Engineer: The target is a DUF3908 family protein from Bacillus, or possibly one domain of it, and its site combines helices and loops.

The target sequence is: MEEFKNYFGMYNIFNETHFYYSKLESLFDEFIKENEIKLVYSKKPFDPENAEHYFFLESGELVVVKIEGEHNTIEFSDSKIVGKKLEYSGVRKASLTITFENGREIEFNSADCNEAHEVRYVELIKNMYKTV

The starting binder is this antibody Fv: VH: QVQLVQSGAEVKKPGASVKVSCKASGYTYTGYVIHWVRQAPGQGLEWMGRIVFDDGDTKYAPRLQDRVTMTRDTSTSTVYMELSSLRSEDTAVYYCASNYGLEAYWGQGTTVTVSS VL: DVVMTQSPLSLPVTLGQPASISCKSSQSLQNSYGNNFLNWFQQRPGQSPRRLIYQGEFRSPGVPDRFSGSGSGTDFTLKISRVEAEDVGVYYCLQDYGEPLLFGQGTRLEIK

Predicted complex (target, then binder):
């Protein structure tokens, strides 16, 4: 939960973080076992219609939560990571492609949030490459 | 698109109450928060409090806590701010404001004039 | 409670020249993860406020890059690299670390 709160602390605009991550916590508590979260990464974290939240668990599982207004999708995957490819240029551009045993590929890009967060997202992506 | 539309201007006497409405549209969920901010003529912005639309939970600025009440009507997606025991220094433009993503949406403002 | 202090309160600026506005908090607005809960708002004459900067340094979508925010903890600065006529208005900092939310007094920017 500390990694969760750390990551979503920046969502606290007008002191509203409580309401946002309480919603995500409720989804976690209802549908996902209490596992230690190894890493959190979000695509479009400030877009209430299209946000995608990636939770890499210490158990080796991946949970993807998609929130589209009132519509929610939770995808649970235990497929093993068999490849990862990191590309980066300067301090603002990075892309990580993770390949899973079942053939699925997921790309994480420094543009996944917005232009203002590109430098931050490069560091998140480099950390993901080292951690997963 | 989120849009906040407020009720019209009010003229009140000292000691009266005023109730300003703020109708919200464009949200795809009900867990949004409406803040009230006022601005006296020629003065800065003052946060008055907020209400969570979903459960009606409120928090008020300590200076106003004894005089302000915020409520909502879920059937009309409308929030109300009521200020009692009005004084001349309560003359101000009253705004409702809310977030949706990174955008702060503001109502058009409601002028409340307190005069004898 | 937290006190938010802006300086200057009045800022006459020549067109095309830079401007700098300070906001100081009596308590730290930075959490243990390094996030700064400080916003900058612009209020043009006759308009509702509009957010320029969130979390101390990040521009809101659509805000021109001549606006920048910096600082951490208790000391924050809004800079305009080249002032344009449309920048006339009042600038407010806002702390959103906790409730009550608190605005600075405002800085009136004018073209001299």
């Amino acid at each position: 939960m500390e990694e969760f709160k750390n990551y979503f602390g920046m969502y606290n605009i007008f002191n509203e973080t409580h309401f946002y991550y309480s919603k995500l916590e409720s989804l976690f508590d209802e549908f996902i076992k209490e596992n230690e979260i190894k890493l959190v990464y979000s695509k479009k974290p400030f877009d209430p219609e299209n946000a995608e939240h990636y939770f890499f668990l210490e158990s080796g599982e991946l949970v993807v939560v998609k929130i589209e207004g009132e519509h929610n999708t939770i995808e649970f995957s235990d497929s093993k990571i068999v490849g990862k490819k990191l590309e980066y240029s300067g301090v603002r551009k990075a892309s990580l492609t993770i390949t899973f045993e079942n053939g699925r590929e997921i790309e994480f890009n420094s543009a996944d949030c917005n232009e203002a967060h590109e430098v931050r997202y490069v560091e998140l992506i480099k950390n993901m490459y080292k951690t997963v | 698109q989120v849009q906040l539309v407020q009720s019209g201007a009010e003229v009140k006497k000292p000691g009266a109450s005023v109730k300003v409405s703020c109708k919200a549209s464009g949200y795809t969920y009900t867990g949004y928060v409406i803040h009230w901010v006022r601005q006296a003529p020629g003065q800065g912005l003052e946060w008055m409090g907020r209400i969570v639309f979903d459960d009606g939970d409120t928090k008020y600025a300590p200076r106003l806590q004894d005089r302000v009440t915020m409520t909502r009507d879920t059937s009309t997606s409308t929030v109300y701010m009521e200020l009692s025991s009005l004084r001349s220094e309560d003359t101000a433009v009253y705004y409702c404001a809310s977030n949706y993503g990174l955008e702060a949406y503001w109502g058009q403002g409601t002028t409340v004039t307190v005069s004898s | 409670d937290v006190v938010m202090t802006q300086s200057p309160l009045s800022l006459p600026v020549t067109l095309g020249q830079p401007a700098s506005i300070s906001c100081k908090s009596s308590q730290s607005l930075q959490n243990s993860y390094g996030n700064n809960f400080l916003n900058w708002f612009q209020q043009r004459p006759g308009q509702s406020p509009r957010r320029l900067i969130y979390q101390g340094e990040f521009r809101s979508p659509g805000v021109p890059d001549r606006f920048s925010g910096s600082g951490s903890g208790t000391d924050f600065t809004l800079k305009i690299s080249r002032v344009e006529a449309e920048d006339v208005g009042v600038y407010y900092c806002l702390q959103d670390y906790g409730e009550p939310l608190l605005f600075g007094q405002g800085t009136r920017l004018e073209i001299k």

Analyst: Every structure and outcome here is a computed prediction, unchecked by experiment. H: and L: mark the binder's heavy and light chains, unprefixed residues are the target's, and numbering runs sequentially along each chain. At the start, both chains surround the target's loop residue Phe14, while the heavy chain hydrogen-bonds to Glu16 and Glu49.

Engineer: Would changing H: tyrosine 29 to glutamate and L: leucine 94 to arginine hurt the binder's predicted grip?

Analyst: Yes, predicted binding weakens. H:Tyr29 in CDR-H1 rests on Pro48, and L:Leu94 in CDR-L3 on Phe14. The mutant has no reliable pose. Charges probably suit these nonpolar contacts poorly, though either change could be responsible. The starting design remains the current lead.

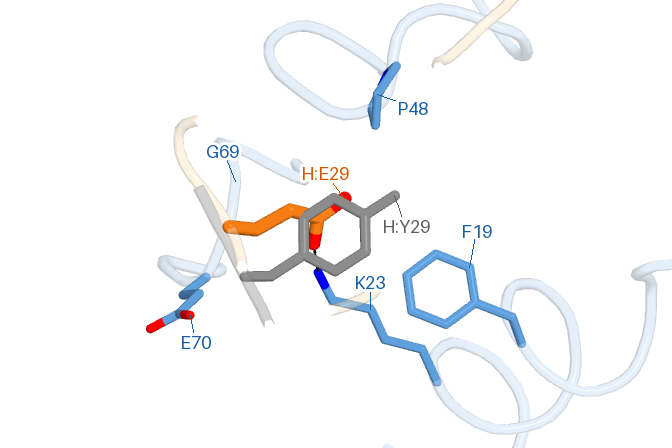
H: tyrosine 29 to glutamate near Pro48 and Gly69, with the old side chain gray, the new one orange and target residues blue. These views use one predicted model apiece and draw its polar contacts as dashes; the text follows the consensus of the predictions, so the two can differ.

Engineer: Is H: leucine 102 to histidine predicted to bind less well than the current lead?

Analyst: Yes, far weaker binding is predicted. This CDR-H3 leucine lies against Phe46, and with histidine the binder cannot be placed confidently. A rigid, polar ring may fit that hydrophobic contact badly.

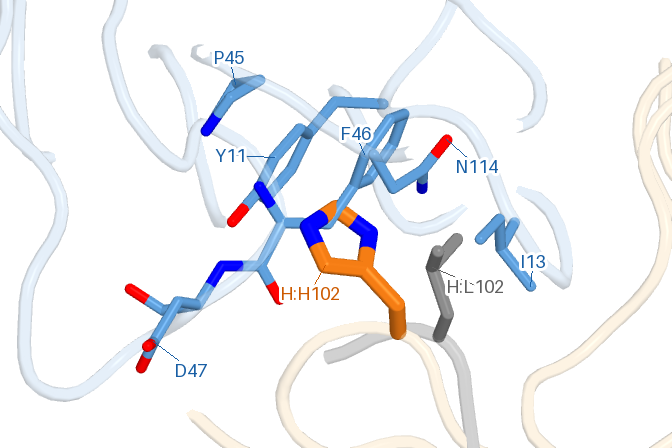
H: leucine 102 to histidine, overlaid on the earlier pose beside Ile13 and Phe46.

Engineer: With H: arginine 50 to isoleucine, is modelled binding tightened or loosened?

Analyst: Seemingly neither, in the prediction. The CDR-H2 arginine only grazes Phe19, so there is probably little to lose. Isoleucine finds no lasting contact, and L:Gln55 loses its packing against Met10. The change is not kept.

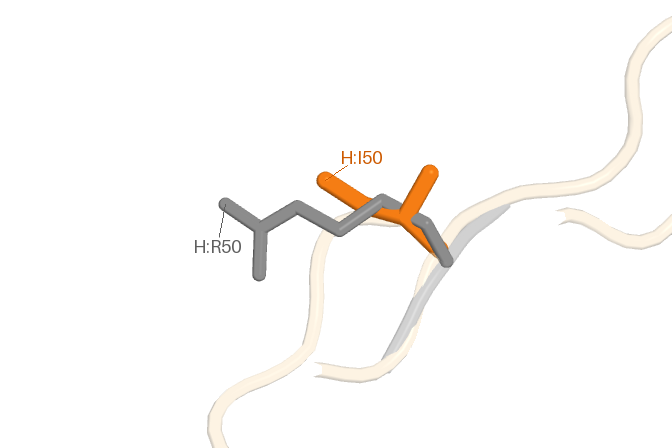
H: arginine 50 to isoleucine, with the old binder overlaid on the new pose and no target residue close enough to draw.

Engineer: How do the predictions sort H: valine 52 to isoleucine plus L: glutamine 55 to tyrosine: stronger, weaker or unchanged?

Analyst: Weaker, as modelled. In CDR-H2, isoleucine meets Phe19 as valine does. In CDR-L2, tyrosine keeps glutamine's Met10 contact and adds hydrogen bonds to the Gly9 and Met10 backbone, but L:Phe37 loses Asn12. Extra bulk may disturb neighbors, though neither change can be singled out.

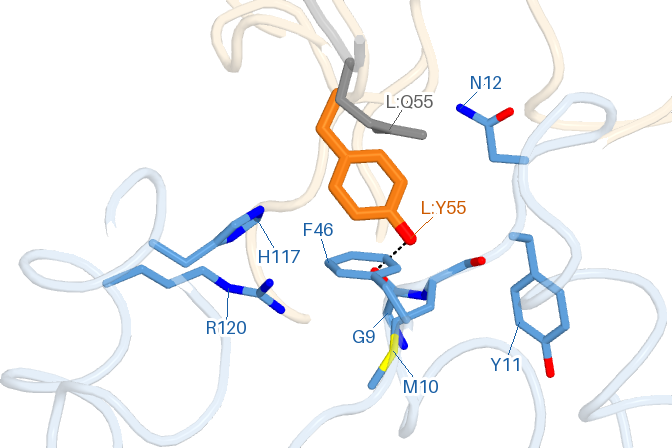
L: glutamine 55 to tyrosine near Gly9, Met10 and Asn12.

Engineer: Would H: leucine 102 to lysine hurt the modelled grip?

Analyst: Yes, predicted binding falls sharply. Leucine's packing against Phe46 gives way to an uncertain pose. Together with histidine's result, this suggests that the spot favors a nonpolar side chain.

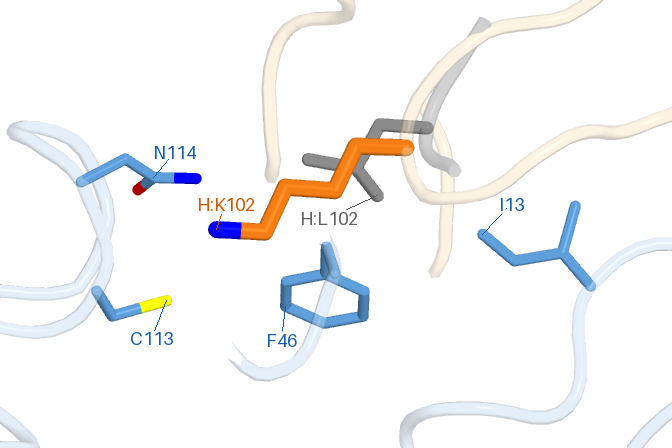
H: leucine 102 to lysine, overlaid on the earlier pose beside Ile13 and Phe46.

Engineer: Is weaker binding predicted for L: tyrosine 33 to arginine with L: tyrosine 54 to phenylalanine?

Analyst: Yes, much weaker binding is expected. L:Tyr33 in CDR-L1 hydrogen-bonds to Glu2 and leans on Asn6, while the framework's L:Tyr54 hydrogen-bonds to His117. No dependable pose emerges for the mutant. Losing the former's ring or the latter's hydroxyl could each matter.

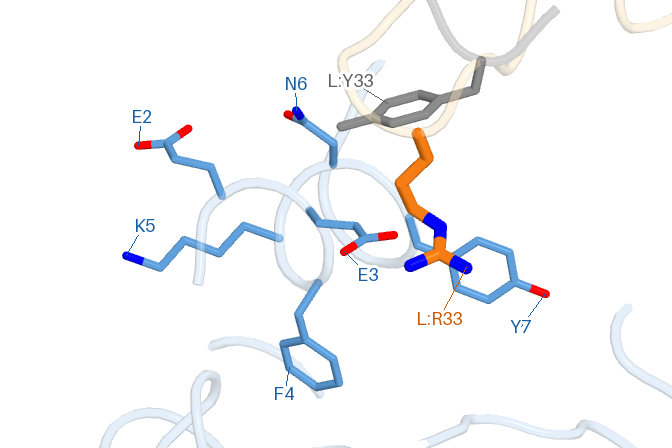
L: tyrosine 33 to arginine near Glu2, Lys5 and Asn6.

Engineer: Does L: phenylalanine 58 to proline tighten or loosen computed binding?

Analyst: It loosens it greatly, by the prediction. The CDR-L2 ring covers Ala116 and His117, and the mutant's placement is uncertain. Proline removes that aromatic surface and may also distort the loop.

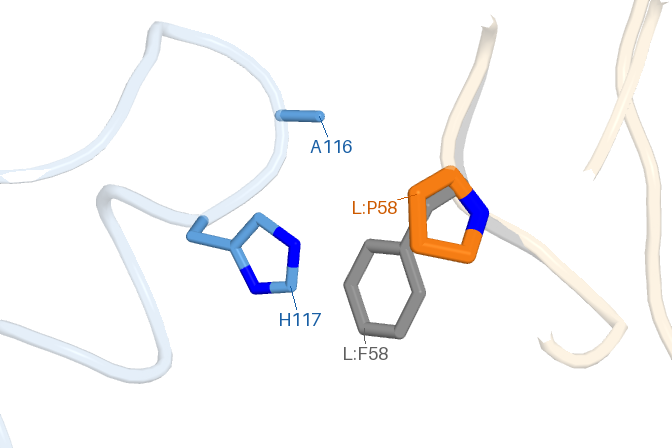
L: phenylalanine 58 to proline, overlaid on the earlier pose beside Ala116 and His117.

Engineer: Where do the predictions put H: tyrosine 100 to asparagine: stronger, weaker or unchanged?

Analyst: Far weaker, as computed. This CDR-H3 tyrosine sits against Pro48 and hydrogen-bonds to Glu49. The mutant lacks a trustworthy pose, perhaps because asparagine has neither the ring nor the reach to do both jobs.

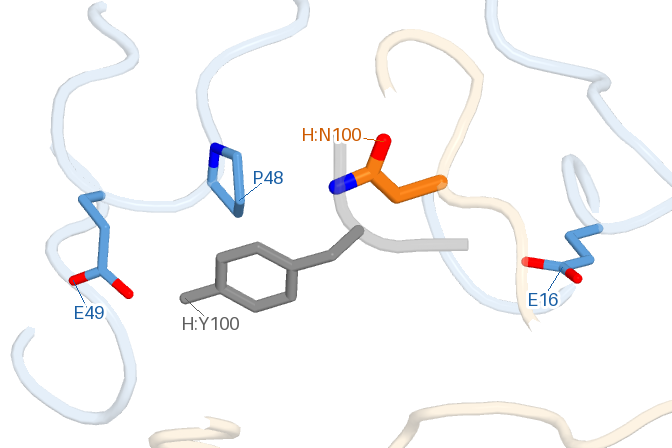
H: tyrosine 100 to asparagine, overlaid on the earlier pose beside Pro48 and Glu49.

Engineer: Would L: tyrosine 33 to lysine hurt the binder's modelled hold?

Analyst: Yes, it is predicted to weaken it. Tyrosine engages Glu2 and Asn6, whereas the lysine mutant cannot be reliably placed. As with the mutant carrying arginine here, positive charge near Glu2 seems insufficient to make up for what is lost.

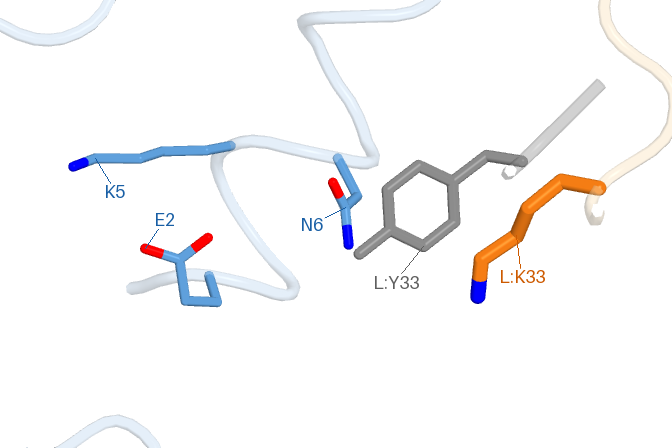
L: tyrosine 33 to lysine near Glu2, Lys5 and Asn6.

Engineer: Is poorer binding expected from H: tyrosine 29 to phenylalanine with L: aspartate 96 to glutamate?

Analyst: Yes, weaker binding is predicted. H:Phe29 keeps Pro48 and adds Gly69. In CDR-L3, glutamate retains aspartate's packing on Phe14 and its bond to that residue's backbone. It loses the Asn12 hydrogen bond but reaches Ile13 and the Asn15 backbone, and H:Ala97 now meets Phe14. These contacts don't explain the decline.

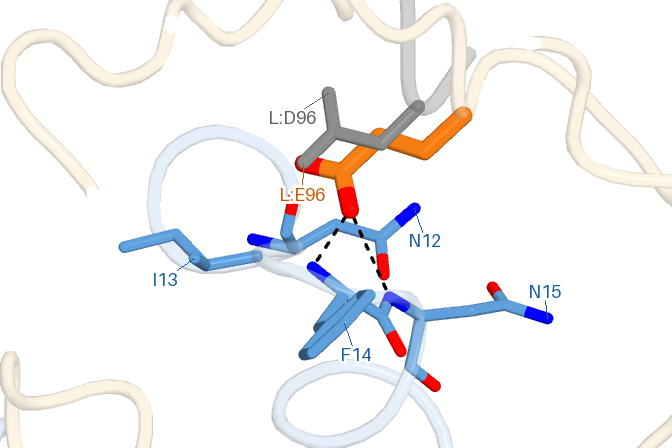
L: aspartate 96 to glutamate beside Asn12, Ile13, Phe14 and Asn15.

Engineer: With H: alanine 104 to leucine, is modelled binding tightened or loosened?

Analyst: Tightened, by the look of the prediction. This CDR-H3 alanine makes no stable target contact, while leucine reaches Phe14 and probably buries its ring more fully. H:Tyr100 also gains packing against Glu49, and L:Tyr54 against Phe46. This mutant becomes the current lead.

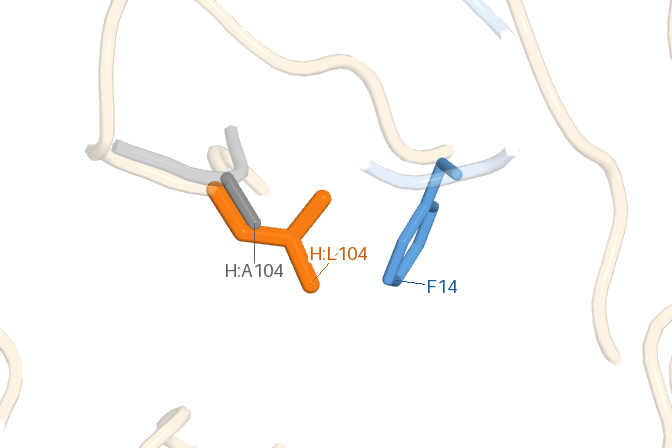
H: alanine 104 to leucine beside Phe14.

Engineer: Is H: glycine 31 to aspartate predicted to be a stronger binder, a weaker one or no different?

Analyst: Stronger, as modelled. The CDR-H1 glycine merely brushes Phe19, whereas aspartate forms a salt bridge with Lys23 on a target helix, a likely source of the gain. L:Tyr33 also recovers its hydrogen bond to Glu2, and L:Tyr54 bonds to Asn114. The change joins H:Leu104 in the current lead.

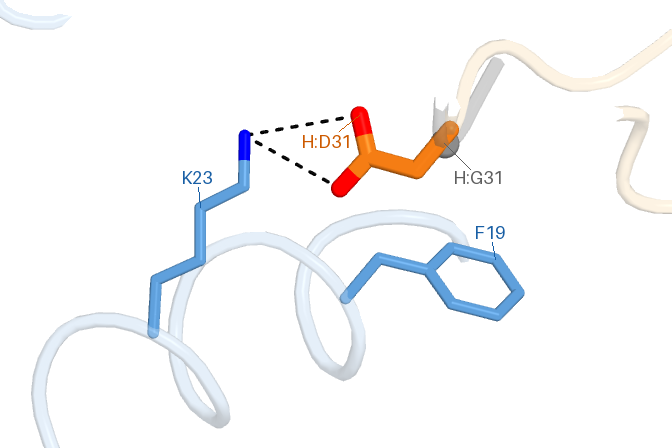
H: glycine 31 to aspartate near Phe19 and Lys23.

Engineer: Would L: asparagine 35 to leucine hurt the predicted grip?

Analyst: Yes, computed binding weakens. In the current lead, this CDR-L1 asparagine only skims Gly9 and Met10. Leucine settles onto Met10, but L:Gln55 loses that contact, L:Tyr33 its Glu2 bond and H:Asn99 its packing against Glu16. Those losses may outweigh the local gain.

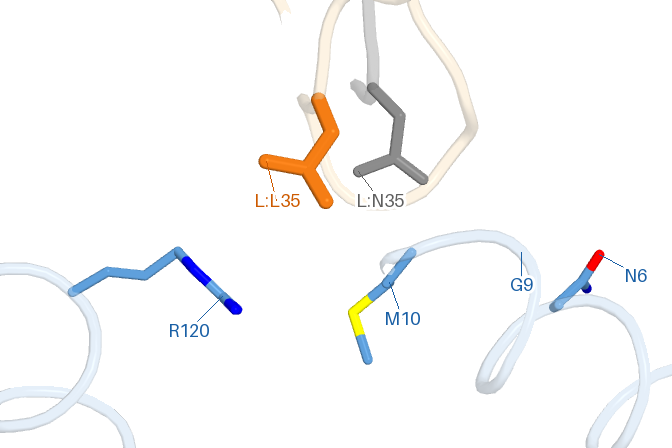
L: asparagine 35 to leucine near Gly9 and Met10.

Engineer: Is L: phenylalanine 37 to tyrosine with L: serine 60 to alanine predicted to bind less well?

Analyst: No, better binding is expected. In CDR-L1, phenylalanine's packing against Asn12 gives way to a hydrogen bond from tyrosine to the Gly9 backbone. Neither L:Ser60 nor L:Ala60, in CDR-L2, makes a lasting contact. The new hydroxyl is a plausible cause, though it is not tested alone. Both changes enter the current lead.

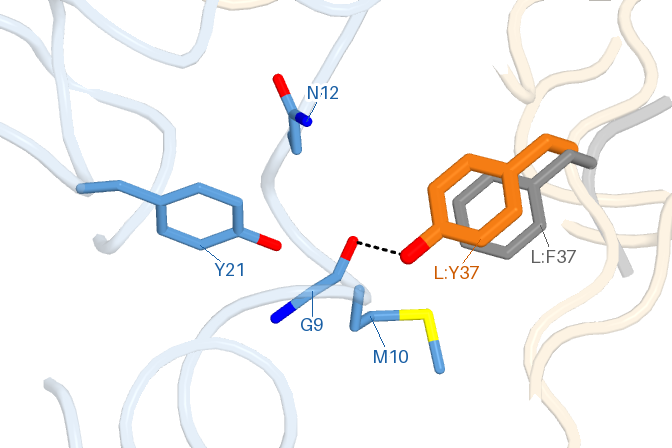
L: phenylalanine 37 to tyrosine near Gly9 and Asn12.

Engineer: Does L: phenylalanine 58 to histidine tighten or loosen predicted binding?

Analyst: It loosens it greatly, as modelled. Histidine keeps Ala116 and His117 and bonds to the Ala116 backbone, but loses Met10. Hydrogen bonds appear elsewhere on the light chain, yet H:Asn99 leaves Phe14, and L:Tyr33 loses Lys5 and the Glu2 backbone. Alongside proline's result, this suggests a need for a large nonpolar ring.

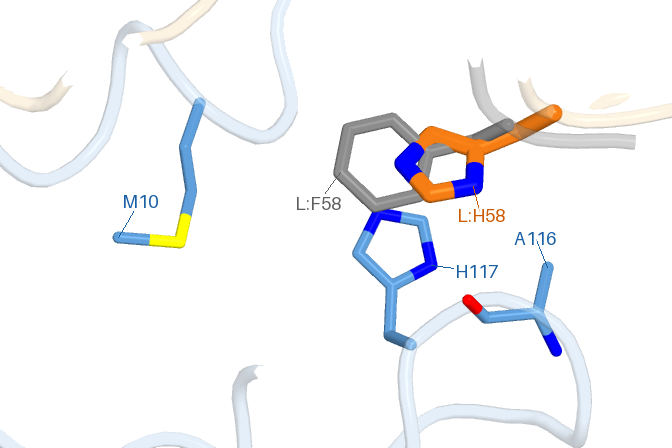
L: phenylalanine 58 to histidine near Met10, Ala116 and His117.

Engineer: How do the predictions sort H: aspartate 57 to glutamate: stronger, weaker or unchanged?

Analyst: About unchanged, as computed. The CDR-H2 aspartate has no consistent target contact, while the longer glutamate hydrogen-bonds to His18. That bond may only repay the cost of displacing water and ordering a flexible side chain. The current lead stays.

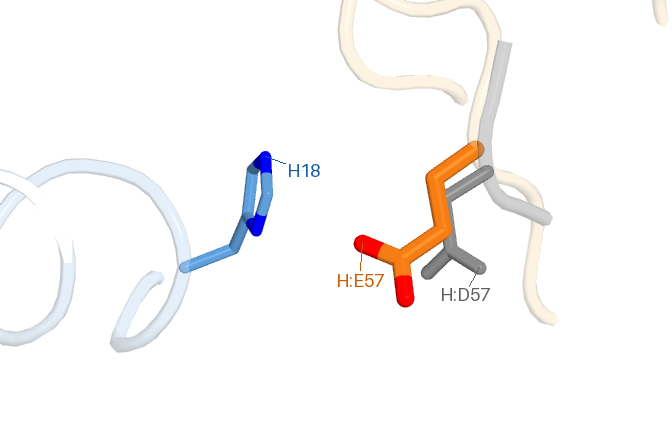
H: aspartate 57 to glutamate beside His18.

Engineer: Would L: glycine 56 to alanine with L: tyrosine 97 to phenylalanine hurt the modelled grip?

Analyst: No, predicted binding holds about steady. Neither glycine nor alanine in CDR-L2 engages the target steadily, and either CDR-L3 ring just grazes Asn15. H:Thr30 loses a hydrogen bond to Glu70, apparently at little cost. Neither change is kept.

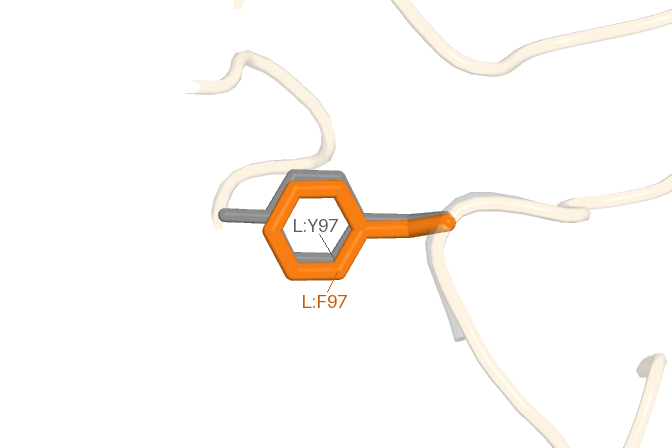
L: tyrosine 97 to phenylalanine, with no target residue close enough to draw.

Engineer: Which design comes out best overall?

Analyst: The one combining H: alanine 104 to leucine, H: glycine 31 to aspartate, L: phenylalanine 37 to tyrosine and L: serine 60 to alanine. It is predicted to bind far better than the start, with a confidently modelled interface.

Its sequence is: VH: QVQLVQSGAEVKKPGASVKVSCKASGYTYTDYVIHWVRQAPGQGLEWMGRIVFDDGDTKYAPRLQDRVTMTRDTSTSTVYMELSSLRSEDTAVYYCASNYGLELYWGQGTTVTVSS VL: DVVMTQSPLSLPVTLGQPASISCKSSQSLQNSYGNNYLNWFQQRPGQSPRRLIYQGEFRAPGVPDRFSGSGSGTDFTLKISRVEAEDVGVYYCLQDYGEPLLFGQGTRLEIK

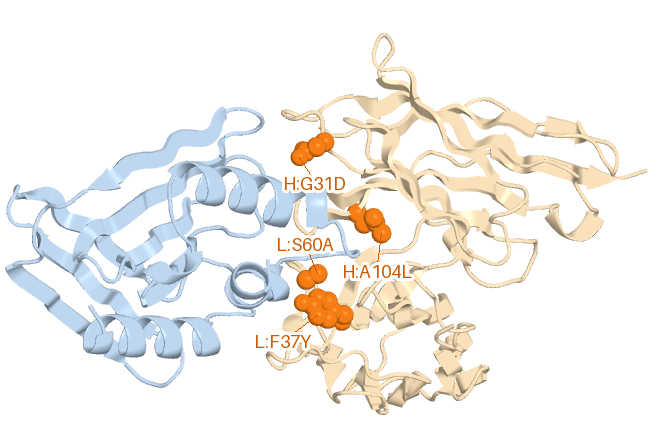
The whole final complex, with the target pale blue, the binder pale orange and side chains that differ from the start as orange spheres.

Engineer: What does this target want from a binder?

Analyst: The predictions favor a largely hydrophobic enclosure for Phe14, where H:Leu104 joins H:His35, L:Phe41, L:Leu94 and L:Leu101. They also favor nonpolar H:Leu102 against Ile13 and Phe46, and aromatic L:Phe58 across Met10, Ala116 and His117. Tyrosine suits places that combine packing with hydrogen bonding, as with H:Tyr100 at Pro48 and Glu49, and L:Tyr33 at Glu2 and Asn6. The favored polar partners include acidic H:Asp31 opposite Lys23 and probably L:Tyr37 at the Gly9 backbone, while H:His35 and H:Asn99 hold Glu16.

The predictions argue against putting charged or polar side chains into the hydrophobic contacts, or giving up those key aromatic rings. An added hydrogen bond or contact does not by itself improve predicted binding, especially when existing contacts are lost to make it.